# Side-chain substitutions in a minibinder for an OB-fold protein

The target was an OB-fold domain-containing protein from Actinomycetota.

Target sequence: MWFTVEDDLTYLVGSRCADCGAYFFPPVAGGCRNPRCDGQDLQETRLSRRGTVWSYTNACYPPPAPFVAAEPYVPVTLAAVALAEEGLVVLGQVKDLTVDDLEVGMELELTSGPLADGPLVWMWGAAS

Starting binder sequence: QERDERIKSHALHYGAQIMQGGVEDPEIIEETIRMLEEYRDRGIEPELAEIILEQARAMLRELQ

The two are predicted to dock like this:
Amino acid sequence: MWFTVEDDLTYLVGSRCADCGAYFFPPVAGGCRNPRCDGQDLQETRLSRRGTVWSYTNACYPPPAPFVAAEPYVPVTLAAVALAEEGLVVLGQVKDLTVDDLEVGMELELTSGPLADGPLVWMWGAAS
Amino acid sequence: QERDERIKSHALHYGAQIMQGGVEDPEIIEETIRMLEEYRDRGIEPELAEIILEQARAMLRELQ
Repeated sequence: MWFTVEDDLTYLVGSRCADCGAYFFPPVAGGCRNPRCDGQDLQETRLSRRGTVWSYTNACYPPPAPFVAAEPYVPVTLAAVALAEEGLVVLGQVKDLTVDDLEVGMELELTSGPLADGPLVWMWGAAS
Repeated sequence: QERDERIKSHALHYGAQIMQGGVEDPEIIEETIRMLEEYRDRGIEPELAEIILEQARAMLRELQ
């Protein structure tokens, strides 16, 4: 349960600790993962839909089986995107943009798309 | 140099697919963690690797 699509909008689902306010993605069961917190009340929450590129790269080599890759393989753009409110960095595939389209600090927005020929998943995309 | 780029491509590709929910096999996630640890230990982008490792380990815990 890492994401939802509601009214054609994609959201990441994480956890927020009620004691220290720290956010986590993916969602955390059990106690708070902040090493300075002993909190046990982790609440499910939607994360920011937009963030800024922290780092990005081109995945030039196909992953070996059983990971999903297109045929023929085309390099996949990946971005680690910083969510400022949450203090999180979330790595994901970038839809419809290439490394030539990206720069550090650029705003990206959540969208969804097929993972190669596989299931619909969340992705980063151009901010509207 | 080419080996480092191949390791980077595999580790980040694996990490992204795990986070996007395309992989639910614990053995594959464990192998991905080992690859990310190697990526980190080579010093290429250790801060990014640590972020992805925390996320991959969290996923593994949820599958058990």

All structures and outcomes were computed, and no statement about binding has been checked by experiment.

## A16F, E47K and I52V

This candidate ranked level with the starting design, which remained the incumbent. In binder helix 1, F16 exchanged alanine's contact with target L91 for L78 and Q93 while keeping G92. In helix 3, K47 still lay against target W54, and the shorter V52 only grazed target L91. The individual effects could not be separated.

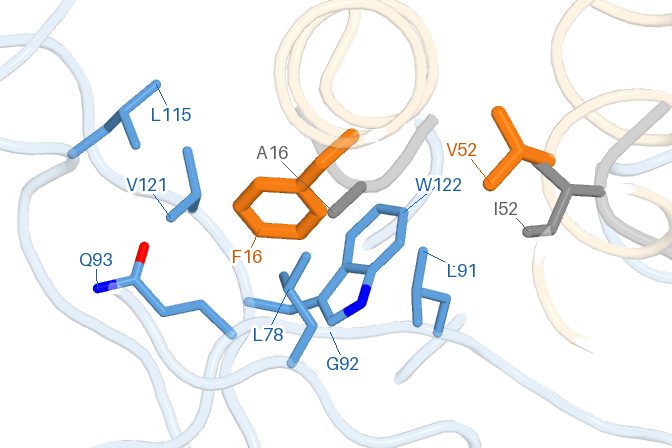
A16F and I52V near target L78, L91, G92 and Q93, with old side chains gray, new ones orange and target residues blue. Here and below, any dashes link polar atoms that lie close in one sampled model; only those that persist from model to model count as bonds in the text.

## E47A

E47A alone left the ranking essentially unchanged and was not retained. Alanine touched target W54 as glutamate had, suggesting that this contact did not require a long or charged side chain.

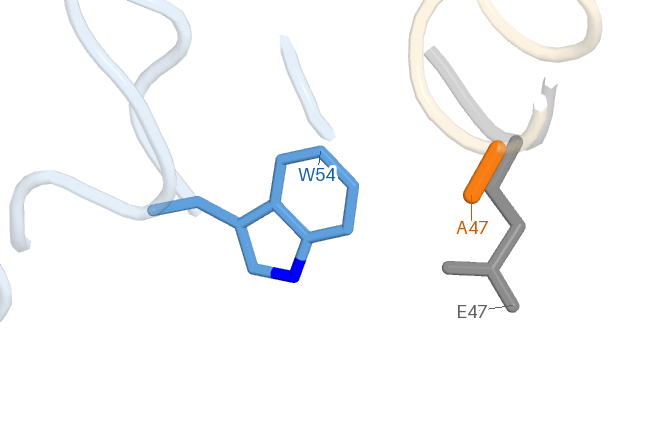
E47A beside target W54.

## M19V

The M19V candidate was neither superior nor inferior by the score and was set aside. M19, in helix 1, had formed a backbone hydrogen bond to target W122, whereas valine only brushed target L91 and W122. Binder Q20 gained a bond to the target Q93 backbone, which may have offset the loss.

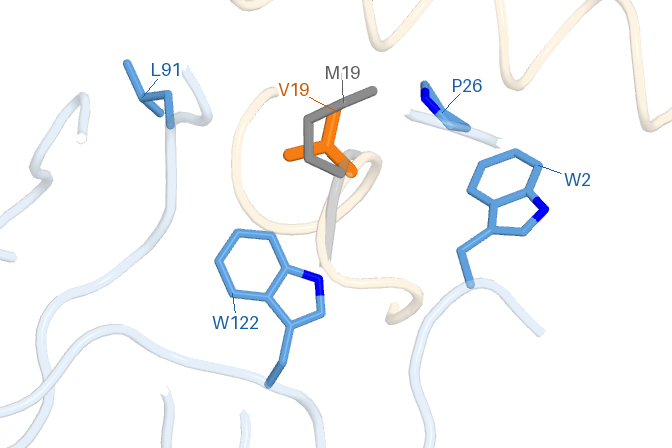
M19V with target W2, P26, L91 and W122.

## S9A

With S9A, the design was expected to bind about as well as the incumbent, which stayed. The helix 1 serine had rested against target A59 and Y61 and hydrogen-bonded to the backbone of C60 and Y61. Alanine, lacking a hydroxyl, lost these bonds, although binder Q20 again gained one to target Q93.

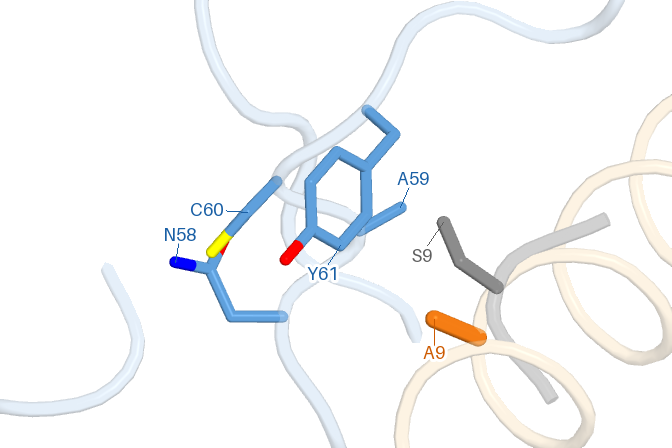
S9A with target N58, A59, C60 and Y61.

## R61K

R61K ranked alongside the incumbent and was not adopted. The helix 3 arginine had sat near the like charge of target R33, while lysine made no lasting contact. Relieving that apparent repulsion brought no evident benefit.

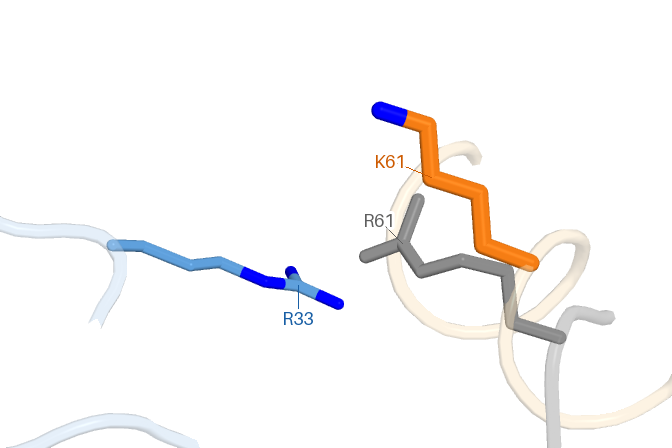
R61K near target R33.

## Q17V

The Q17V candidate was expected to be a stronger binder and became the incumbent. Valine kept this helix 1 position's contacts with target F67 and L115 but gave up glutamine's hydrogen bond to the V68 backbone. Binder Y14 also gained a bond to the target P64 backbone. A nonpolar side chain probably suited these hydrophobic neighbors better than an amide.

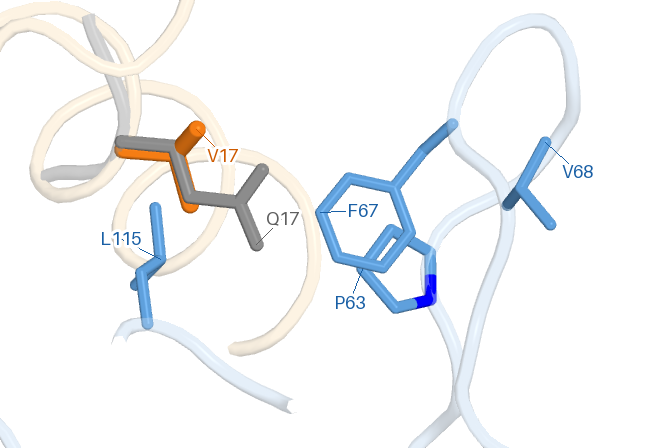
Q17V with target P63, F67, V68 and L115.

## I18M

I18M made no appreciable difference to the ranking and was dropped. Both side chains at this helix 1 position lay at the edge of the interface, scarcely reaching target W2.

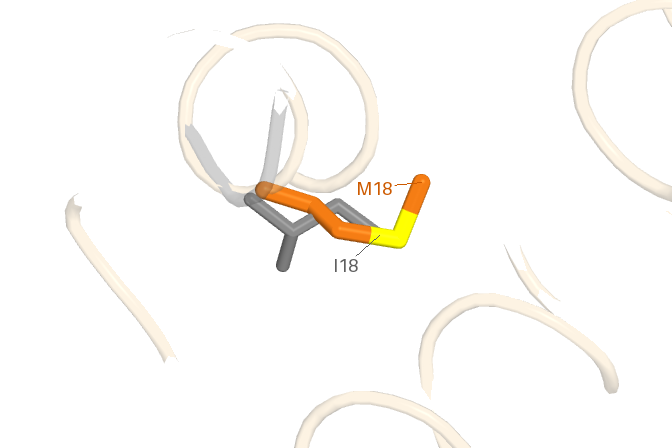
I18M, with no target residue close enough to be drawn.

## V23I

V23I proved superior by the score and was carried forward. Neither valine nor isoleucine at this binder loop position held a consistent target contact in this comparison. Binder Q20 gained contact with target L115 while binder I28 lost target P66, so the contacts offered no clear explanation.

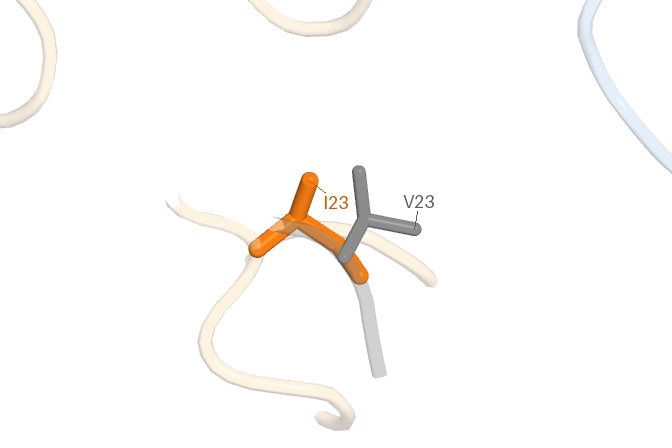
V23I, with no target residue near enough to be shown.

## H13Q

The H13Q candidate ranked far lower and was rejected. The helix 1 histidine had nestled among target A59, P63, F67, Y73 and V76 and hydrogen-bonded to Y73. Glutamine kept that bond and added one to the target Y61 backbone, but no longer packed against Y73. The flat ring may have filled this largely nonpolar pocket better than a flexible amide could.

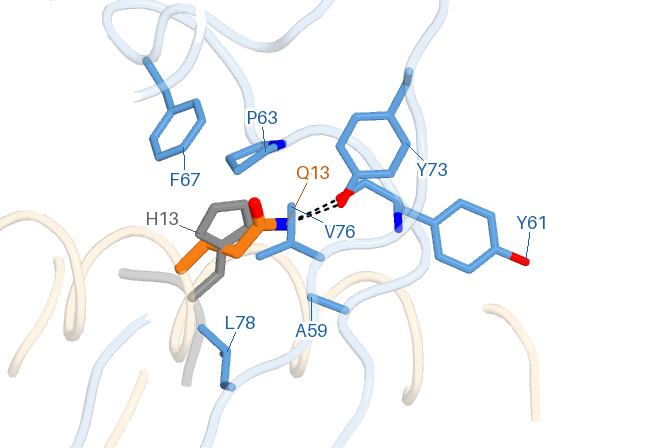
H13Q among target A59, Y61, P63, F67, Y73 and V76.

## A16L

A16L was expected to yield a much weaker binder, and the incumbent stood. Alanine had sat against target L91 and G92; leucine contacted L78, G92 and Q93 instead. Binder H10 lost its hold on target Y61, P62 and P63, suggesting a displaced helix 1. Size alone was an insufficient explanation, since phenylalanine had been tolerated here alongside other substitutions.

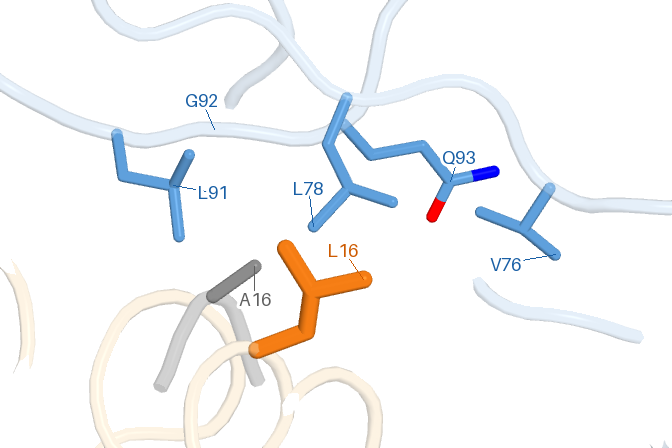
A16L with target L78, L91, G92 and Q93.

## A58N

A58N ranked higher and replaced the incumbent. In helix 3, alanine had hardly reached target R33, whereas asparagine lay against both V28 and R33. Binder E62 also gained contact with V28. The longer polar side chain plausibly extended the interface along this partly charged target loop.

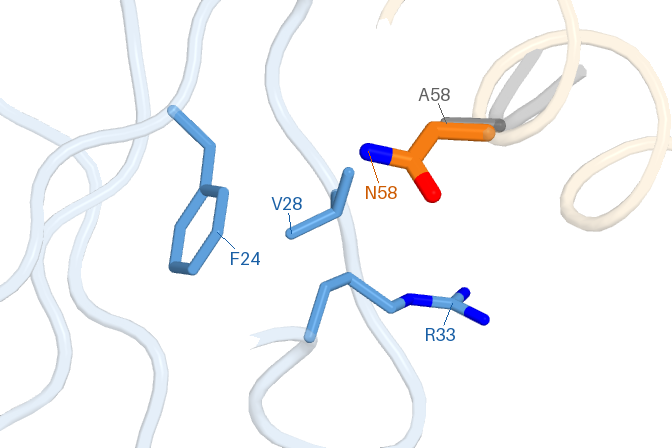
A58N with target F24, V28 and R33.

## E62D

By the score, E62D was equivalent to the incumbent, so glutamate was kept. Both acids, near the end of helix 3, touched target V28 and A29, hydrogen-bonded to the A29 backbone and formed a salt bridge with R33. The shorter chain apparently still placed its carboxylate within reach.

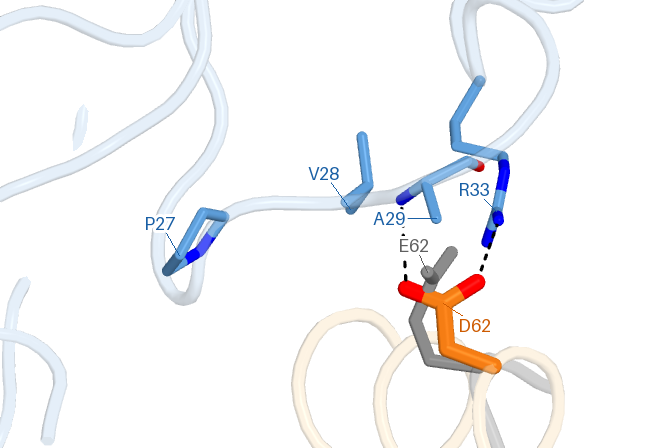
E62D with target V28, A29 and R33.

## V17L, G21N and T32A

Together, these substitutions were expected to give a stronger binder, and all were carried forward. L17 kept valine's contact with target F67 and additionally reached P63. N21, also in helix 1, only skimmed target F67, L115 and V121, and position 32 in helix 2 stayed clear of the target. Fuller hydrophobic packing by leucine was a plausible cause, but no candidate isolated it.

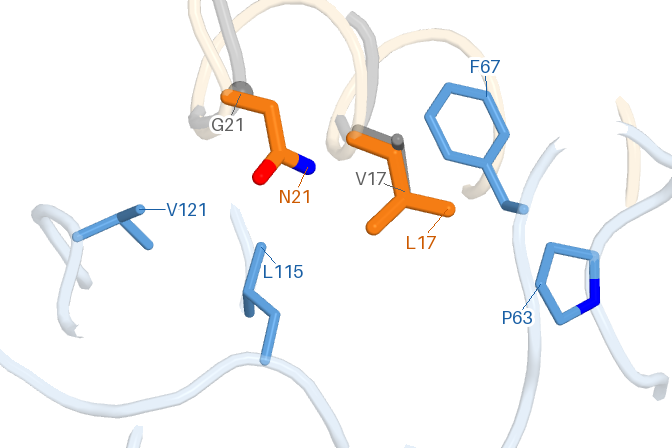
V17L and G21N with target P63, F67, L115 and V121.

## A16L on the updated incumbent

Here A16L was greatly inferior by the score and was discarded. Leucine again traded target L91 for L78 and Q93. Binder L12 lost target L91, and binder Y14 lost its contacts with target A65 and P66. The recurrence suggested that leucine's branched shape fitted poorly against the strand around target G92.

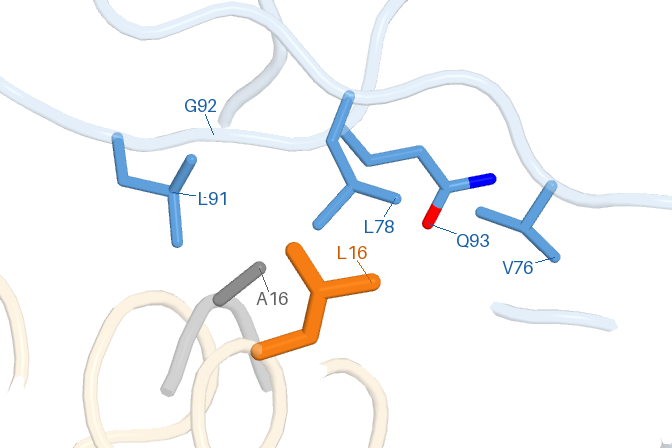
A16L beside target L78, L91, G92 and Q93.

## M19Q

M19Q ranked on a par with the incumbent and was not kept. Methionine had touched target P26 and bonded through its backbone to W122. Glutamine instead contacted target F25 and L91 and hydrogen-bonded to the backbone of V89 and L91. The different arrangements appeared roughly interchangeable.

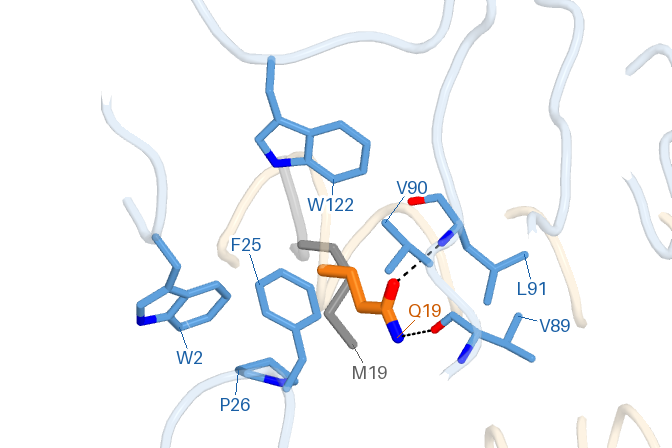
M19Q with target F25, P26, V89, L91 and W122.

## S9A on the updated incumbent

This time S9A was expected to be a weaker binder, and serine stayed. Alanine again lost the hydrogen bonds to the target C60 and Y61 backbone, while binder H13 lost contact with target Y73. The earlier tolerance may have reflected compensation by the bond from binder Q20 to target Q93, which this incumbent already had.

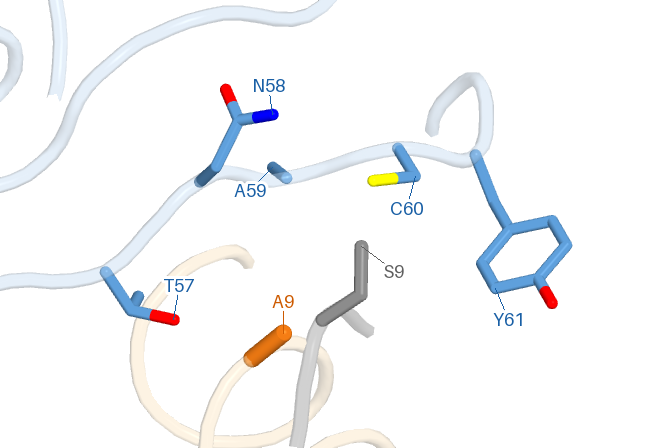
S9A beside target T57, A59, C60 and Y61.

## S9A, H13Q and E62D

The combination ranked lower and was not adopted. A9 touched target A59 without serine's hydrogen bonds, Q13 bonded to target Y73 but lost packing with Y73 and V76, and D62 preserved the salt bridge to target R33. The helix 1 substitutions were the likelier causes, given their separate results, although the contacts did not explain why the decline was milder than with H13Q alone.

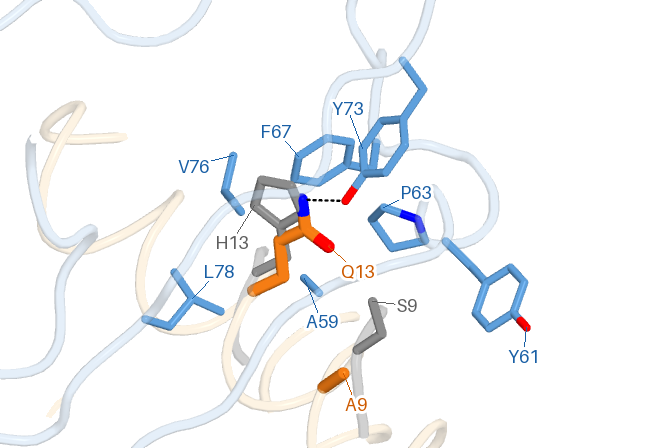
H13Q and S9A with target A59, Y61, P63, Y73 and V76.

## Q20W, N21V and E62V

This candidate was expected to be a far weaker binder and was rejected. At the end of helix 1, W20 kept the hydrogen bond to the target W122 backbone but lost glutamine's bond to Q93, and V21 made no stable contact. V62 still touched target V28 but, lacking a carboxylate, lost the R33 salt bridge and the bonds to the A29 and G30 backbone. Either set of polar losses could have contributed.

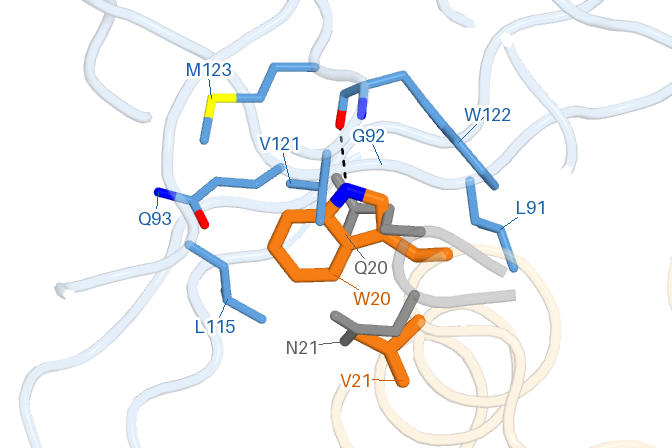
Q20W and N21V with target G92, Q93, L115, V121 and W122.

## E5R

E5R did not noticeably move the ranking and was not retained. Glutamate, early in helix 1, had only brushed target N58, C60 and Y61, and arginine grazed Y61 alone. Charge appeared to matter little at this peripheral site.

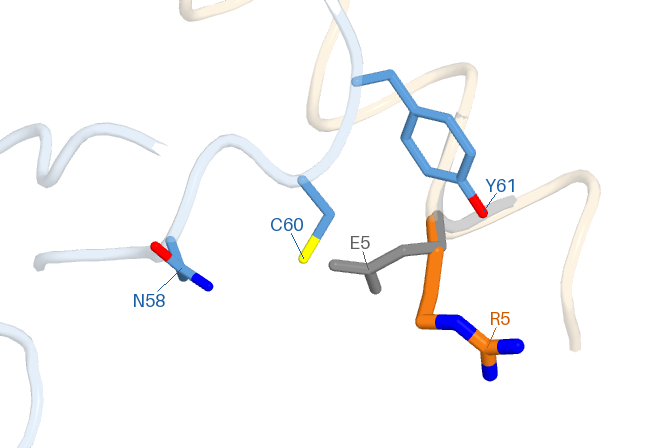
E5R near target N58, C60 and Y61.

## Final design and interface preferences

The best design was the candidate that introduced V17L, G21N and T32A. Relative to the start, it carried Q17L, G21N, V23I, T32A and A58N, ranked far higher and had a confidently predicted interface.

Final binder sequence: QERDERIKSHALHYGALIMQNGIEDPEIIEEAIRMLEEYRDRGIEPELAEIILEQARNMLRELQ

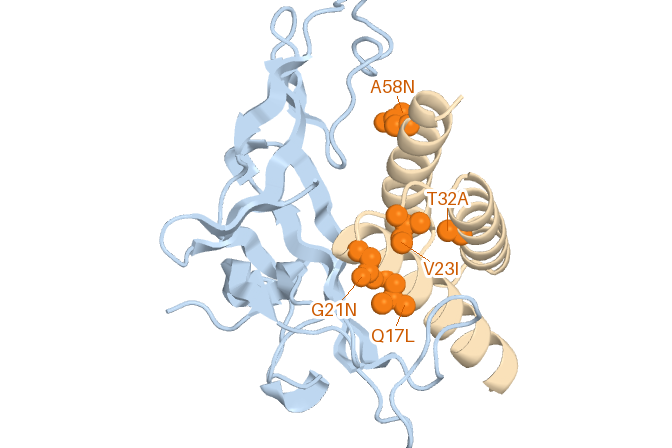
The final complex, with the target pale blue, the binder pale orange and side chains that differ from the start as orange spheres.

The predictions favored a helix 1 that combined close nonpolar packing with hydrogen bonds to the target backbone. They preferred serine at binder position 9, bonding to target C60 and Y61; histidine at 13, beside target Y73; alanine at 16, against target L91 and G92; and valine or leucine at 17, facing target F67. Binder Y14 covered the target's proline-rich loop and binder Q20 bonded to target Q93 and W122, although neither was varied alone. Isoleucine was preferred to valine at binder position 23 for unclear reasons.

In helix 3, the predictions favored asparagine at position 58 beside target V28 and R33, and accepted either acid at 62 opposite R33. Binder positions 5, 18, 19, 47 and 61 tolerated the replacements tried. The predictions argued most strongly against leucine at 16, glutamine at 13 and the combination of Q20W, N21V and E62V, and also against removing the hydroxyl at 9 in the later design.